The target here is a polyketide cyclase from Dyella, or possibly one domain of it, and the binder is a nanobody. Both chains are numbered straight along the sequences shown, not by an antibody scheme.

Target sequence: MLSVSEAAELNVPADVVWKTLGDFGAADRYLDVVERCELRHHGSSVERLLHLRGGGLVHERLVQDCPHDRALRYTIVDSPLPVADYVSTLRVDALDGERCRVSWSATFDPDGAAEEQARDAVAAIYRMGFDGLRRLHAT

Starting nanobody: DVQLQASGGGSVQAGGSLRLSCVASQNISGIAVLGWYRQVPGSQRERVALIFLGMLFYAGSVEGRFTISRDNAKNSIYLQMNNLKPEDSAVYYCRAELRRVYWGQGTQVTVSS

Predicted starting complex, target first:
Amino acid sequence: MLSVSEAAELNVPADVVWKTLGDFGAADRYLDVVERCELRHHGSSVERLLHLRGGGLVHERLVQDCPHDRALRYTIVDSPLPVADYVSTLRVDALDGERCRVSWSATFDPDGAAEEQARDAVAAIYRMGFDGLRRLHAT
Amino acid sequence: DVQLQASGGGSVQAGGSLRLSCVASQNISGIAVLGWYRQVPGSQRERVALIFLGMLFYAGSVEGRFTISRDNAKNSIYLQMNNLKPEDSAVYYCRAELRRVYWGQGTQVTVSS
Repeated sequence: MLSVSEAAELNVPADVVWKTLGDFGAADRYLDVVERCELRHHGSSVERLLHLRGGGLVHERLVQDCPHDRALRYTIVDSPLPVADYVSTLRVDALDGERCRVSWSATFDPDGAAEEQARDAVAAIYRMGFDGLRRLHAT
Repeated sequence: DVQLQASGGGSVQAGGSLRLSCVASQNISGIAVLGWYRQVPGSQRERVALIFLGMLFYAGSVEGRFTISRDNAKNSIYLQMNNLKPEDSAVYYCRAELRRVYWGQGTQVTVSS
């Protein structure tokens, strides 16, 4: 079992960032590789389809939503990403009234990739998300 | 609708090299998911190389020996296979994922000891 943990500090209040990150259907707003994010309900499950620019589809399921703690947890149902048993946590913590820390972490196994390749890919996607959040909240 | 034409297979002695090519019927510039798979009779296809969002991935059995690449000007995907082993013998298929999955017809690689 591999793990990745990435964090970034933003000069944006936590509640402002959580309005975007806490919306499971809004991933296309901060992940530039996502052309369109489509929210789905499958029975009692909340799921999302991430339609990638240039083709490909990532299908994810929300497994825990803790808005009072500004945290959520999700899994991959199906993806080209070469990982298995992927569980991820997003969290936003206030540093003060004007700044926050976004934490994005996961556990997984490699699937058709070396361990370091799988780790680096997950970390790169998370850093892409932090860059997108900075751009989204810039004036 | 995308057509993929695989070629470059053949017979080679262990330790040799081959380069597989896969030509697409349309522009592959910007396609996020491209790969090479292989299959021996009686087994499922296994992924040996992947381009995903510009990142490159290899199965452990081929890492350091195989290199996937793309040439957008030629609408082509390549698999450079070095230091070939008898266990690399298989039919090799290219794959592209757009709105649906497209497969090449396969090209046979045979490595003799």

All the structures and effects below were computed by a structure prediction model, not measured, so real binding could look different.

In the starting pose, the nanobody's CDR2 did most of the work, and its side of the contact was greasy. L50 sat on the target's P82, F52 covered the target's L52, P80 and L81, and L53 met the target's V33. M55 rested on A121 of a target helix, while F57 reached P82, A113, Q117 and A121. The Y58 backbone also hydrogen-bonded to Q117. In CDR1, A32 paired backbone to backbone with the target's G54, and V33 leaned on P80. The framework residue R47 used its side chain to hydrogen-bond the backbone of the target's D111. CDR3 contributed little beyond E97, which lay against the target's G56.

Each variant below carried one mutation and was compared with the parent sequence, meaning the best design up to that point.

What was modeled first was M55L, in CDR2, and it appeared to impair predicted binding to the target severely. M55 had been resting on the target's A121. With leucine there, the model no longer settled on a reliable placement for the residue, so its new contacts can't be read. Both side chains are nonpolar, so greasiness alone wasn't enough; a likely reason is that methionine's long, unbranched chain suited the helix surface better than a shorter, branched one. The parent sequence stayed as it was.

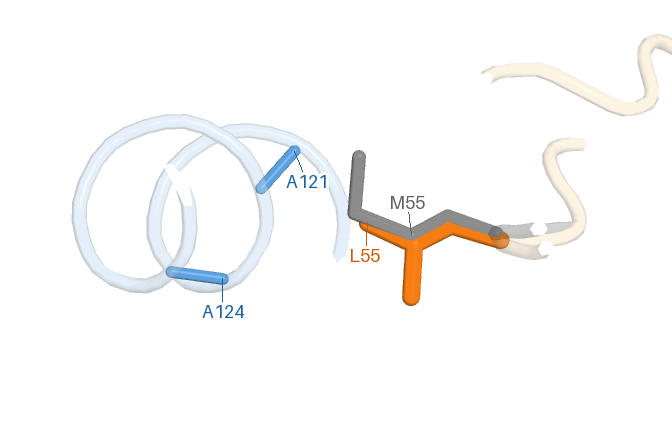
M55L in close-up, with the old side chain in gray, the new one in orange and the target's A121 and A124 in blue. Here and below, any dashes link polar atoms that lie close in one sampled model; the discussion ignores those that don't recur across predictions.

Let's talk about F52L, also in CDR2. It was predicted to hurt binding to the target, and by a lot. F52 had spread over the target's L52, P80 and L81, a nonpolar patch that includes a proline. The leucine version had no dependable position in the model. Leucine is still hydrophobic, but it is smaller and has no aromatic ring, which probably left this patch poorly covered. The starting design remained the parent sequence.

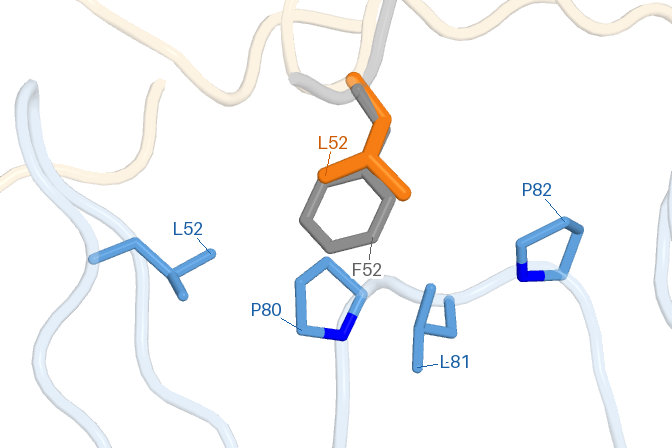
F52L in close-up, with the target's L52, P80, L81 and P82.

G30P binding outlook: likely negative, with a large predicted loss. G30 is in CDR1, where it only grazed the target's R53 and G54. The model could not place the proline with any confidence. Glycine has no side chain and gives the backbone unusual freedom, whereas proline adds bulk and stiffens the chain. The loop probably needed glycine's small size or flexibility at this point. The mutation was dropped.

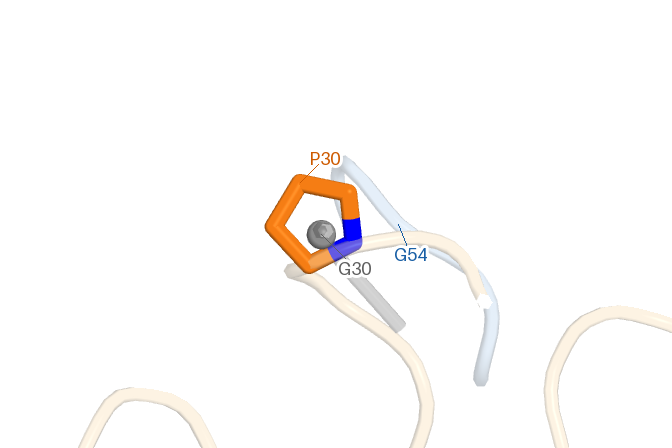
G30P in close-up, with the variant laid onto the earlier design's pose and the target's G54 drawn.

The predicted outcome of E97D, in CDR3, for engagement of the target was an improvement. The glutamate had been lying against the target's G56. The aspartate formed a backbone-to-backbone hydrogen bond with that same glycine. The two side chains carry the same negative charge, but aspartate's is shorter, which may have let the CDR3 backbone come close enough to pair. D97 was carried forward into a new parent sequence.

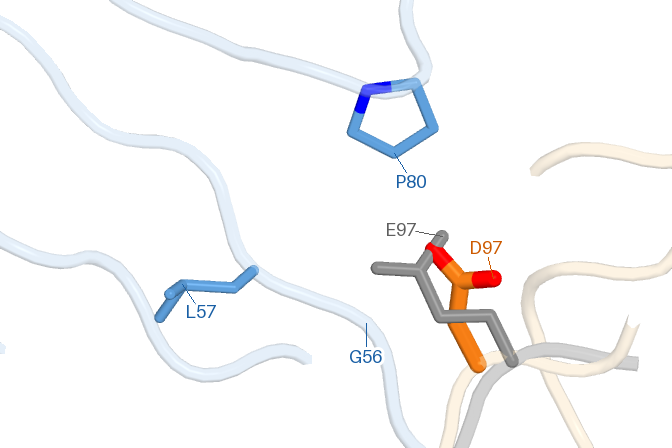
E97D in close-up, with the target's G56, L57 and P80.

Taken on its own, I31Y, in CDR1, appeared to favor binding in the model. The contacts don't say much about why: isoleucine made only marginal contact with the target's G54, and so did tyrosine. Tyrosine is larger and aromatic, so it may have offered a better surface at the edge of the interface, but that is a guess from chemistry and not something the contact pattern shows. Y31 joined D97 in the parent sequence.

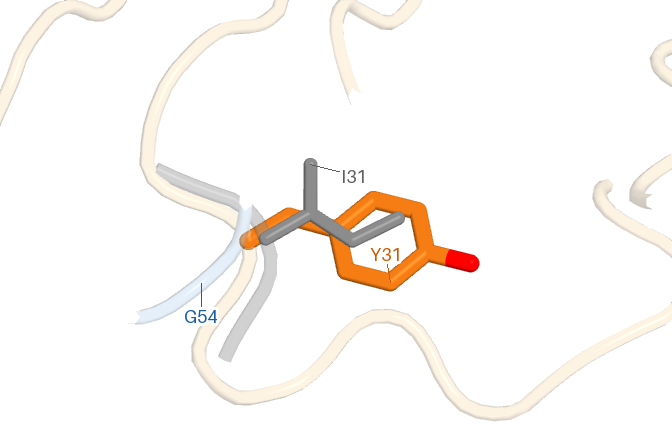
I31Y in close-up, with the target's G54.

What was modeled in the next variant was S29D, again in CDR1, and it appeared to enhance predicted binding to the target. Neither the serine nor the aspartate held a lasting contact with the target, so direct contact doesn't explain the gain. The mutation did add a negative charge to a loop that sits near the target's positively charged R53, and a mild long-range attraction is possible. The parent sequence now had D29, Y31 and D97.

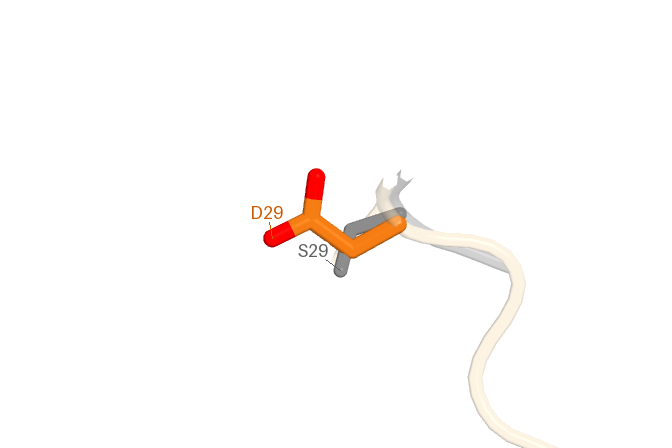
S29D in close-up, where no target residue is near enough to be drawn.

Let's talk about A32S, at the CDR1 position that pairs with the target's G54. It wasn't predicted to change binding noticeably. The serine kept both the backbone pairing and the packing against G54, and its side chain picked up a hydrogen bond to the backbone of the target's R53. That extra bond looks good on paper, yet it brought no clear predicted benefit. One plausible reading is that the polar serine gave up about as much by leaving water as it gained from the new bond. The alanine stayed.

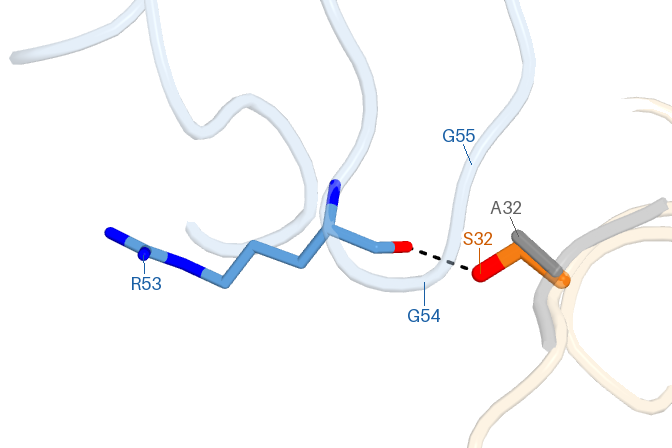
A32S in close-up, with the target's R53, G54 and G55.

A59V binding outlook: likely negative, a plain loss in the model though not a drastic one. A59 is at the end of CDR2 and made only slight contact with the target's G112. Valine's contact with G112 was just as slight, so the listed contacts don't account for the drop. Valine is bulkier than alanine, and the extra volume may have been awkward in this spot. The parent sequence kept A59.

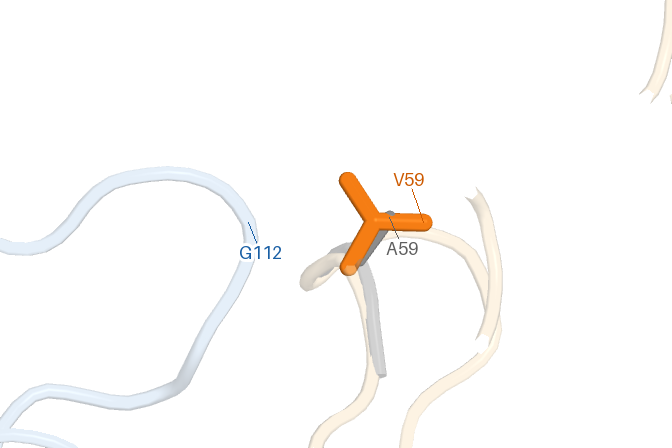
A59V in close-up, with the target's G112.

The predicted outcome of R100G, in CDR3, for engagement of the target was essentially no change. The arginine had no lasting contact with the target, and neither did the glycine. Removing a large, positively charged side chain therefore seems to have cost nothing that the interface was using. With no clear gain either, the parent sequence kept R100.

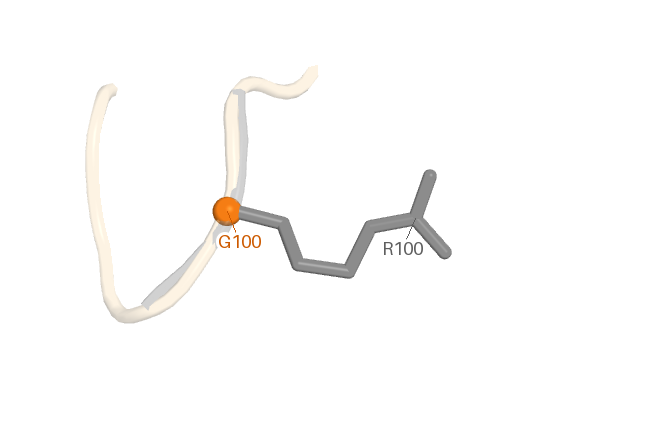
R100G in close-up, where no target residue is near enough to be drawn.

Taken on its own, V33T, in CDR1, appeared to disfavor binding strongly in the model. The threonine still sat against the target's P80, as the valine had. Around it, though, things shifted: the neighboring A32 lost its backbone pairing and its packing with the target's G54. D29 moved onto G54, L53 reached the target's I125, and the Y58 backbone bonded to Q117, but these new contacts didn't make up the difference. Valine and threonine are similar in size, so the likely problem is the polar hydroxyl placed against a nonpolar proline. V33 was retained.

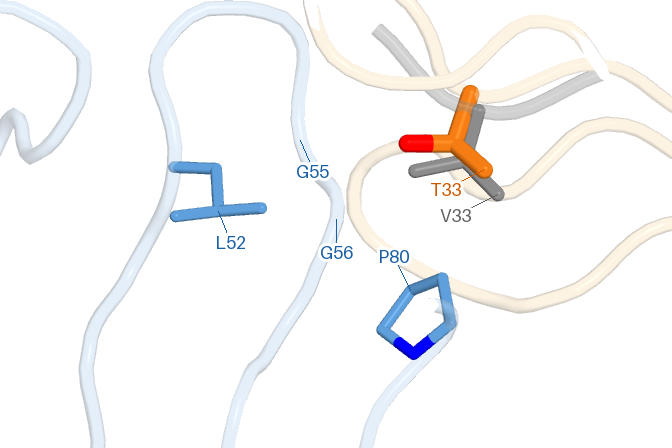
V33T in close-up, with the target's L52, G55, G56 and P80.

What was modeled in the following variant was G54K, at the binder's own G54 in CDR2 (not the target's G54), and it appeared to impair predicted binding severely. Neither glycine nor lysine kept a steady contact with the target, so no lost contact explains the result. This glycine sits between L53 and M55, which both touch the target. Putting a long, charged side chain there may have disturbed the loop that presents them. The glycine stayed in the parent sequence.

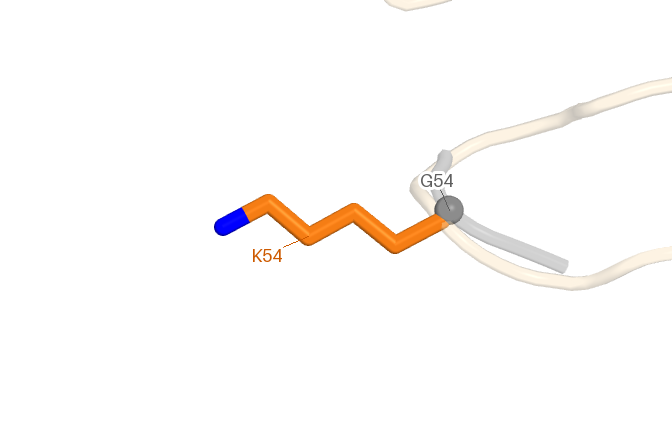
G54K in close-up, where no target residue is near enough to be drawn.

Let's talk about L34V, just after the CDR1 residues that touch the target. It was predicted to hurt binding, by a moderate amount. Neither side chain had a steady contact with the target, so the effect, if real, must be indirect. Valine is a little smaller than leucine, and that may have loosened the support behind the loop. The mutation was not kept.

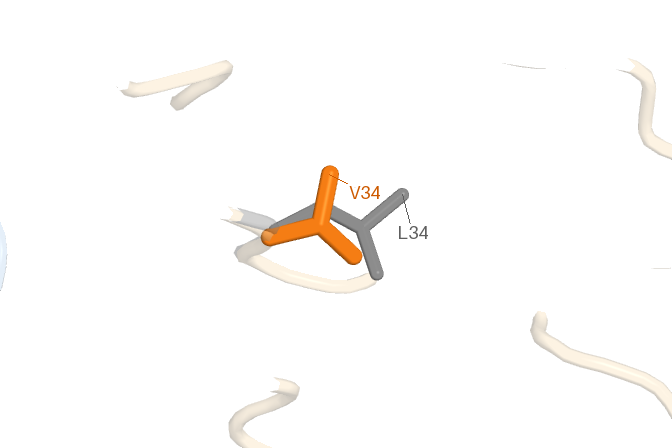
L34V in close-up, where no target residue is near enough to be drawn.

M55I binding outlook: likely negative, with a large predicted loss. This was the CDR2 position facing the target helix, and here the isoleucine did have a clear placement, still resting on A121 as methionine had. Keeping that contact on the list didn't rescue the variant. Isoleucine, like leucine, is branched and lacks methionine's long, flexible reach, so the same inference fits both substitutions. M55 stayed.

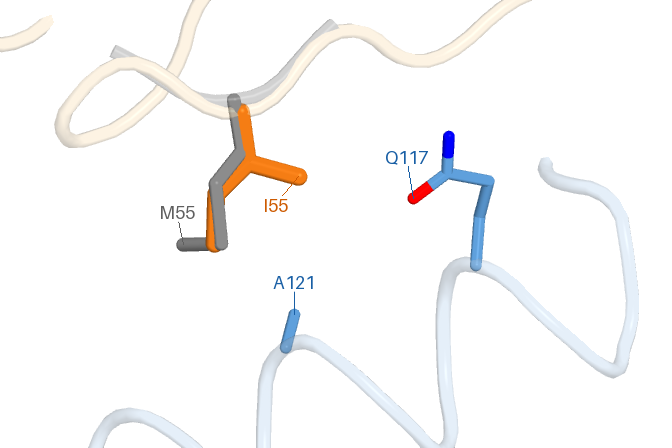
M55I in close-up, with the target's Q117 and A121.

The predicted outcome of L53T, in CDR2, for engagement of the target was a heavy loss. The threonine still touched the target's V33, and the Y58 backbone gained a hydrogen bond to Q117, so on contacts alone this looked harmless. But threonine is smaller and more polar than leucine, and it probably made a much weaker partner for a greasy valine. The parent sequence kept L53.

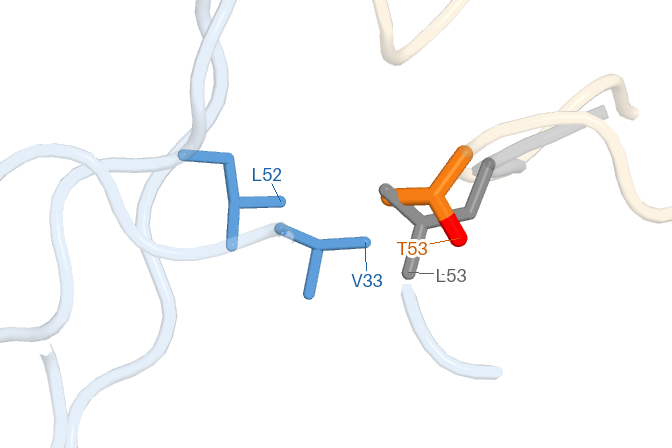
L53T in close-up, with the target's V33 and L52.

Taken on its own, A32W, in CDR1, appeared to disfavor binding strongly in the model. Alanine had paired with the target's G54 through its backbone and packed closely against it. Tryptophan had no trustworthy placement. Serine had been tolerated at this position, and it is nearly as small as alanine, so sheer bulk is the likeliest culprit. A32 remained in place.

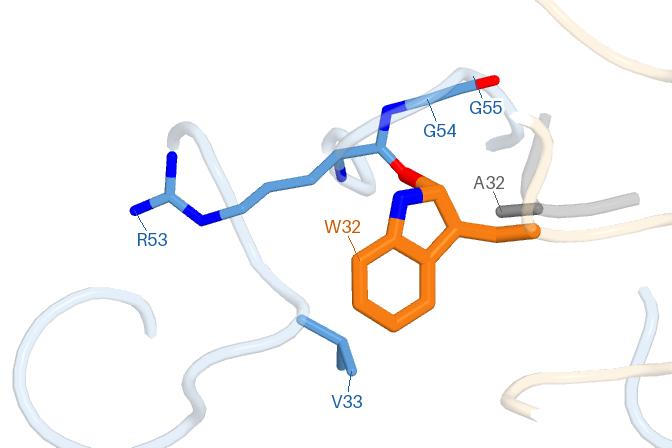
A32W in close-up, with the target's V33, R53, G54 and G55.

What was modeled next was Y31F, at the CDR1 position already changed from isoleucine, and it appeared to leave predicted binding to the target unaffected. Phenylalanine brushed the target's G54 as lightly as tyrosine had. The only difference between the two is tyrosine's hydroxyl, so that group probably isn't doing much here. Y31 was kept.

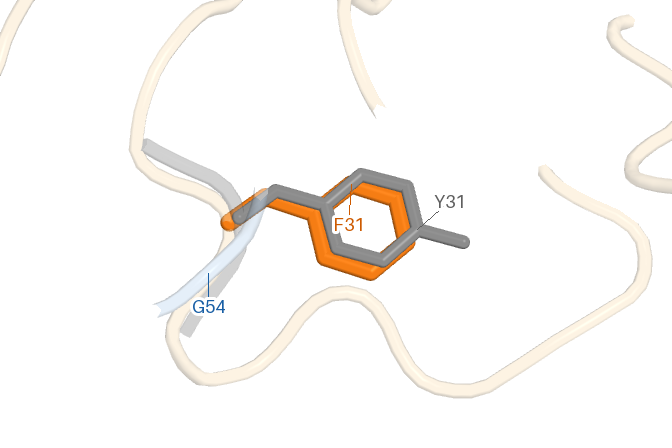
Y31F in close-up, with the target's G54.

Let's talk about F57E, in CDR2. It was predicted to hurt binding to the target badly. F57 had been in contact with the target's P82, A113, Q117 and A121, a mostly nonpolar set. The glutamate had no confident position in the model. Swapping an aromatic ring for a negative charge likely removed the hydrophobic contact and put a water-loving group in its place. The phenylalanine stayed.

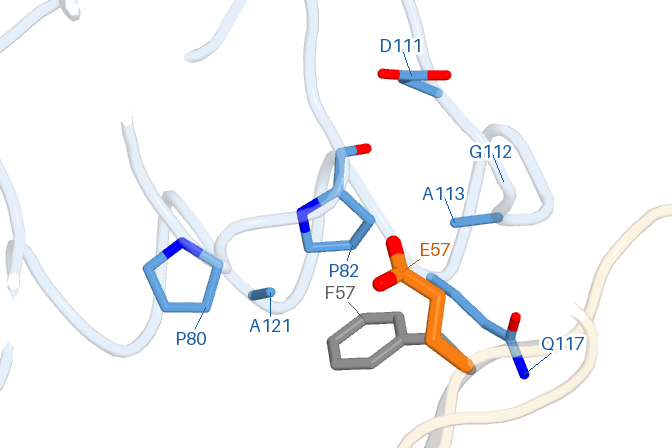
F57E in close-up, with the variant laid onto the earlier design's pose and the target's P80, P82, D111, G112, A113, Q117 and A121 drawn.

G30R binding outlook: likely negative, a plain predicted loss. G30, in CDR1, had brushed the target's R53 and G54, and the arginine held no steady contact at all. The surroundings rearranged as well. D29 moved onto the target's G54, Y31 onto R53 and L53 onto I125, while A32 lost its contacts with G54 and D97 lost its backbone bond to G56. As with proline, a side chain was added where glycine had none, and that probably pushed the loop out of place. The parent sequence was left unchanged.

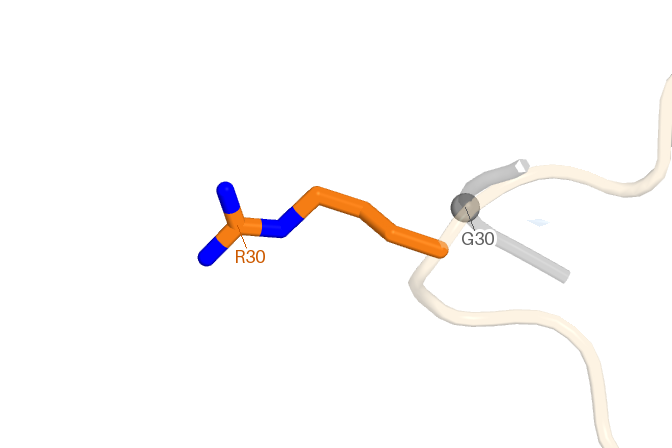
G30R in close-up, where no target residue is near enough to be drawn.

The best design overall therefore carried S29D, I31Y and E97D, and was predicted to be far better than the starting nanobody. Its CDR3 now paired through the backbones of both D97 and L98 with the target's G56. One blemish remained: R99 sat close to the target's R36, and both are positively charged.

Final nanobody: DVQLQASGGGSVQAGGSLRLSCVASQNIDGYAVLGWYRQVPGSQRERVALIFLGMLFYAGSVEGRFTISRDNAKNSIYLQMNNLKPEDSAVYYCRADLRRVYWGQGTQVTVSS

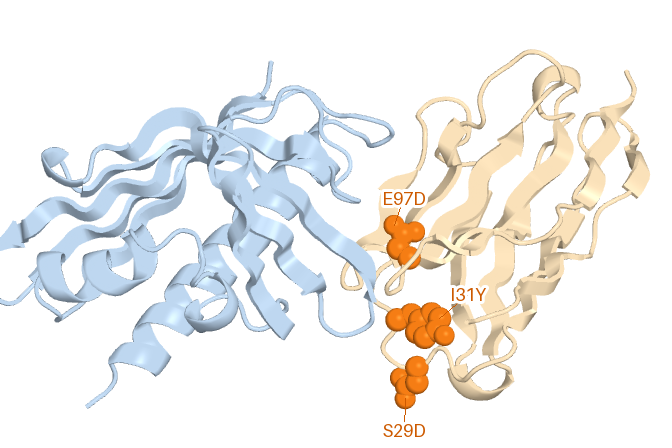
The whole final complex, with the target in pale blue, the binder in pale orange and the side chains that differ from the start as orange spheres.

So what does this target want from a binder? The predictions favor a greasy CDR2 set against the target's proline-rich loop and nearby helix. F52 and F57 appear to need their aromatic rings, though only leucine was tried at 52 and only glutamate at 57. L53 should stay hydrophobic, and M55 seems to want methionine itself, since leucine and isoleucine both did badly. In CDR1, V33 should remain nonpolar against P80, while position 32 should stay small so that its backbone can pair with the target's G54. At 31 an aromatic residue looked best, with or without the hydroxyl.

Aspartate is favored at 97, alongside the backbone pairing with G56, and also at 29, where the reason is less certain. The binder's glycines at 30 and 54 are best left alone, as every side chain tried there was predicted to cost binding. A59 and L34 also looked worth keeping, even though neither made much contact. R100 seems free to change. The broader lesson is that a contact surviving on paper doesn't mean a mutation is safe: V33T, L53T and M55I all kept their main contact and were still predicted to lose heavily.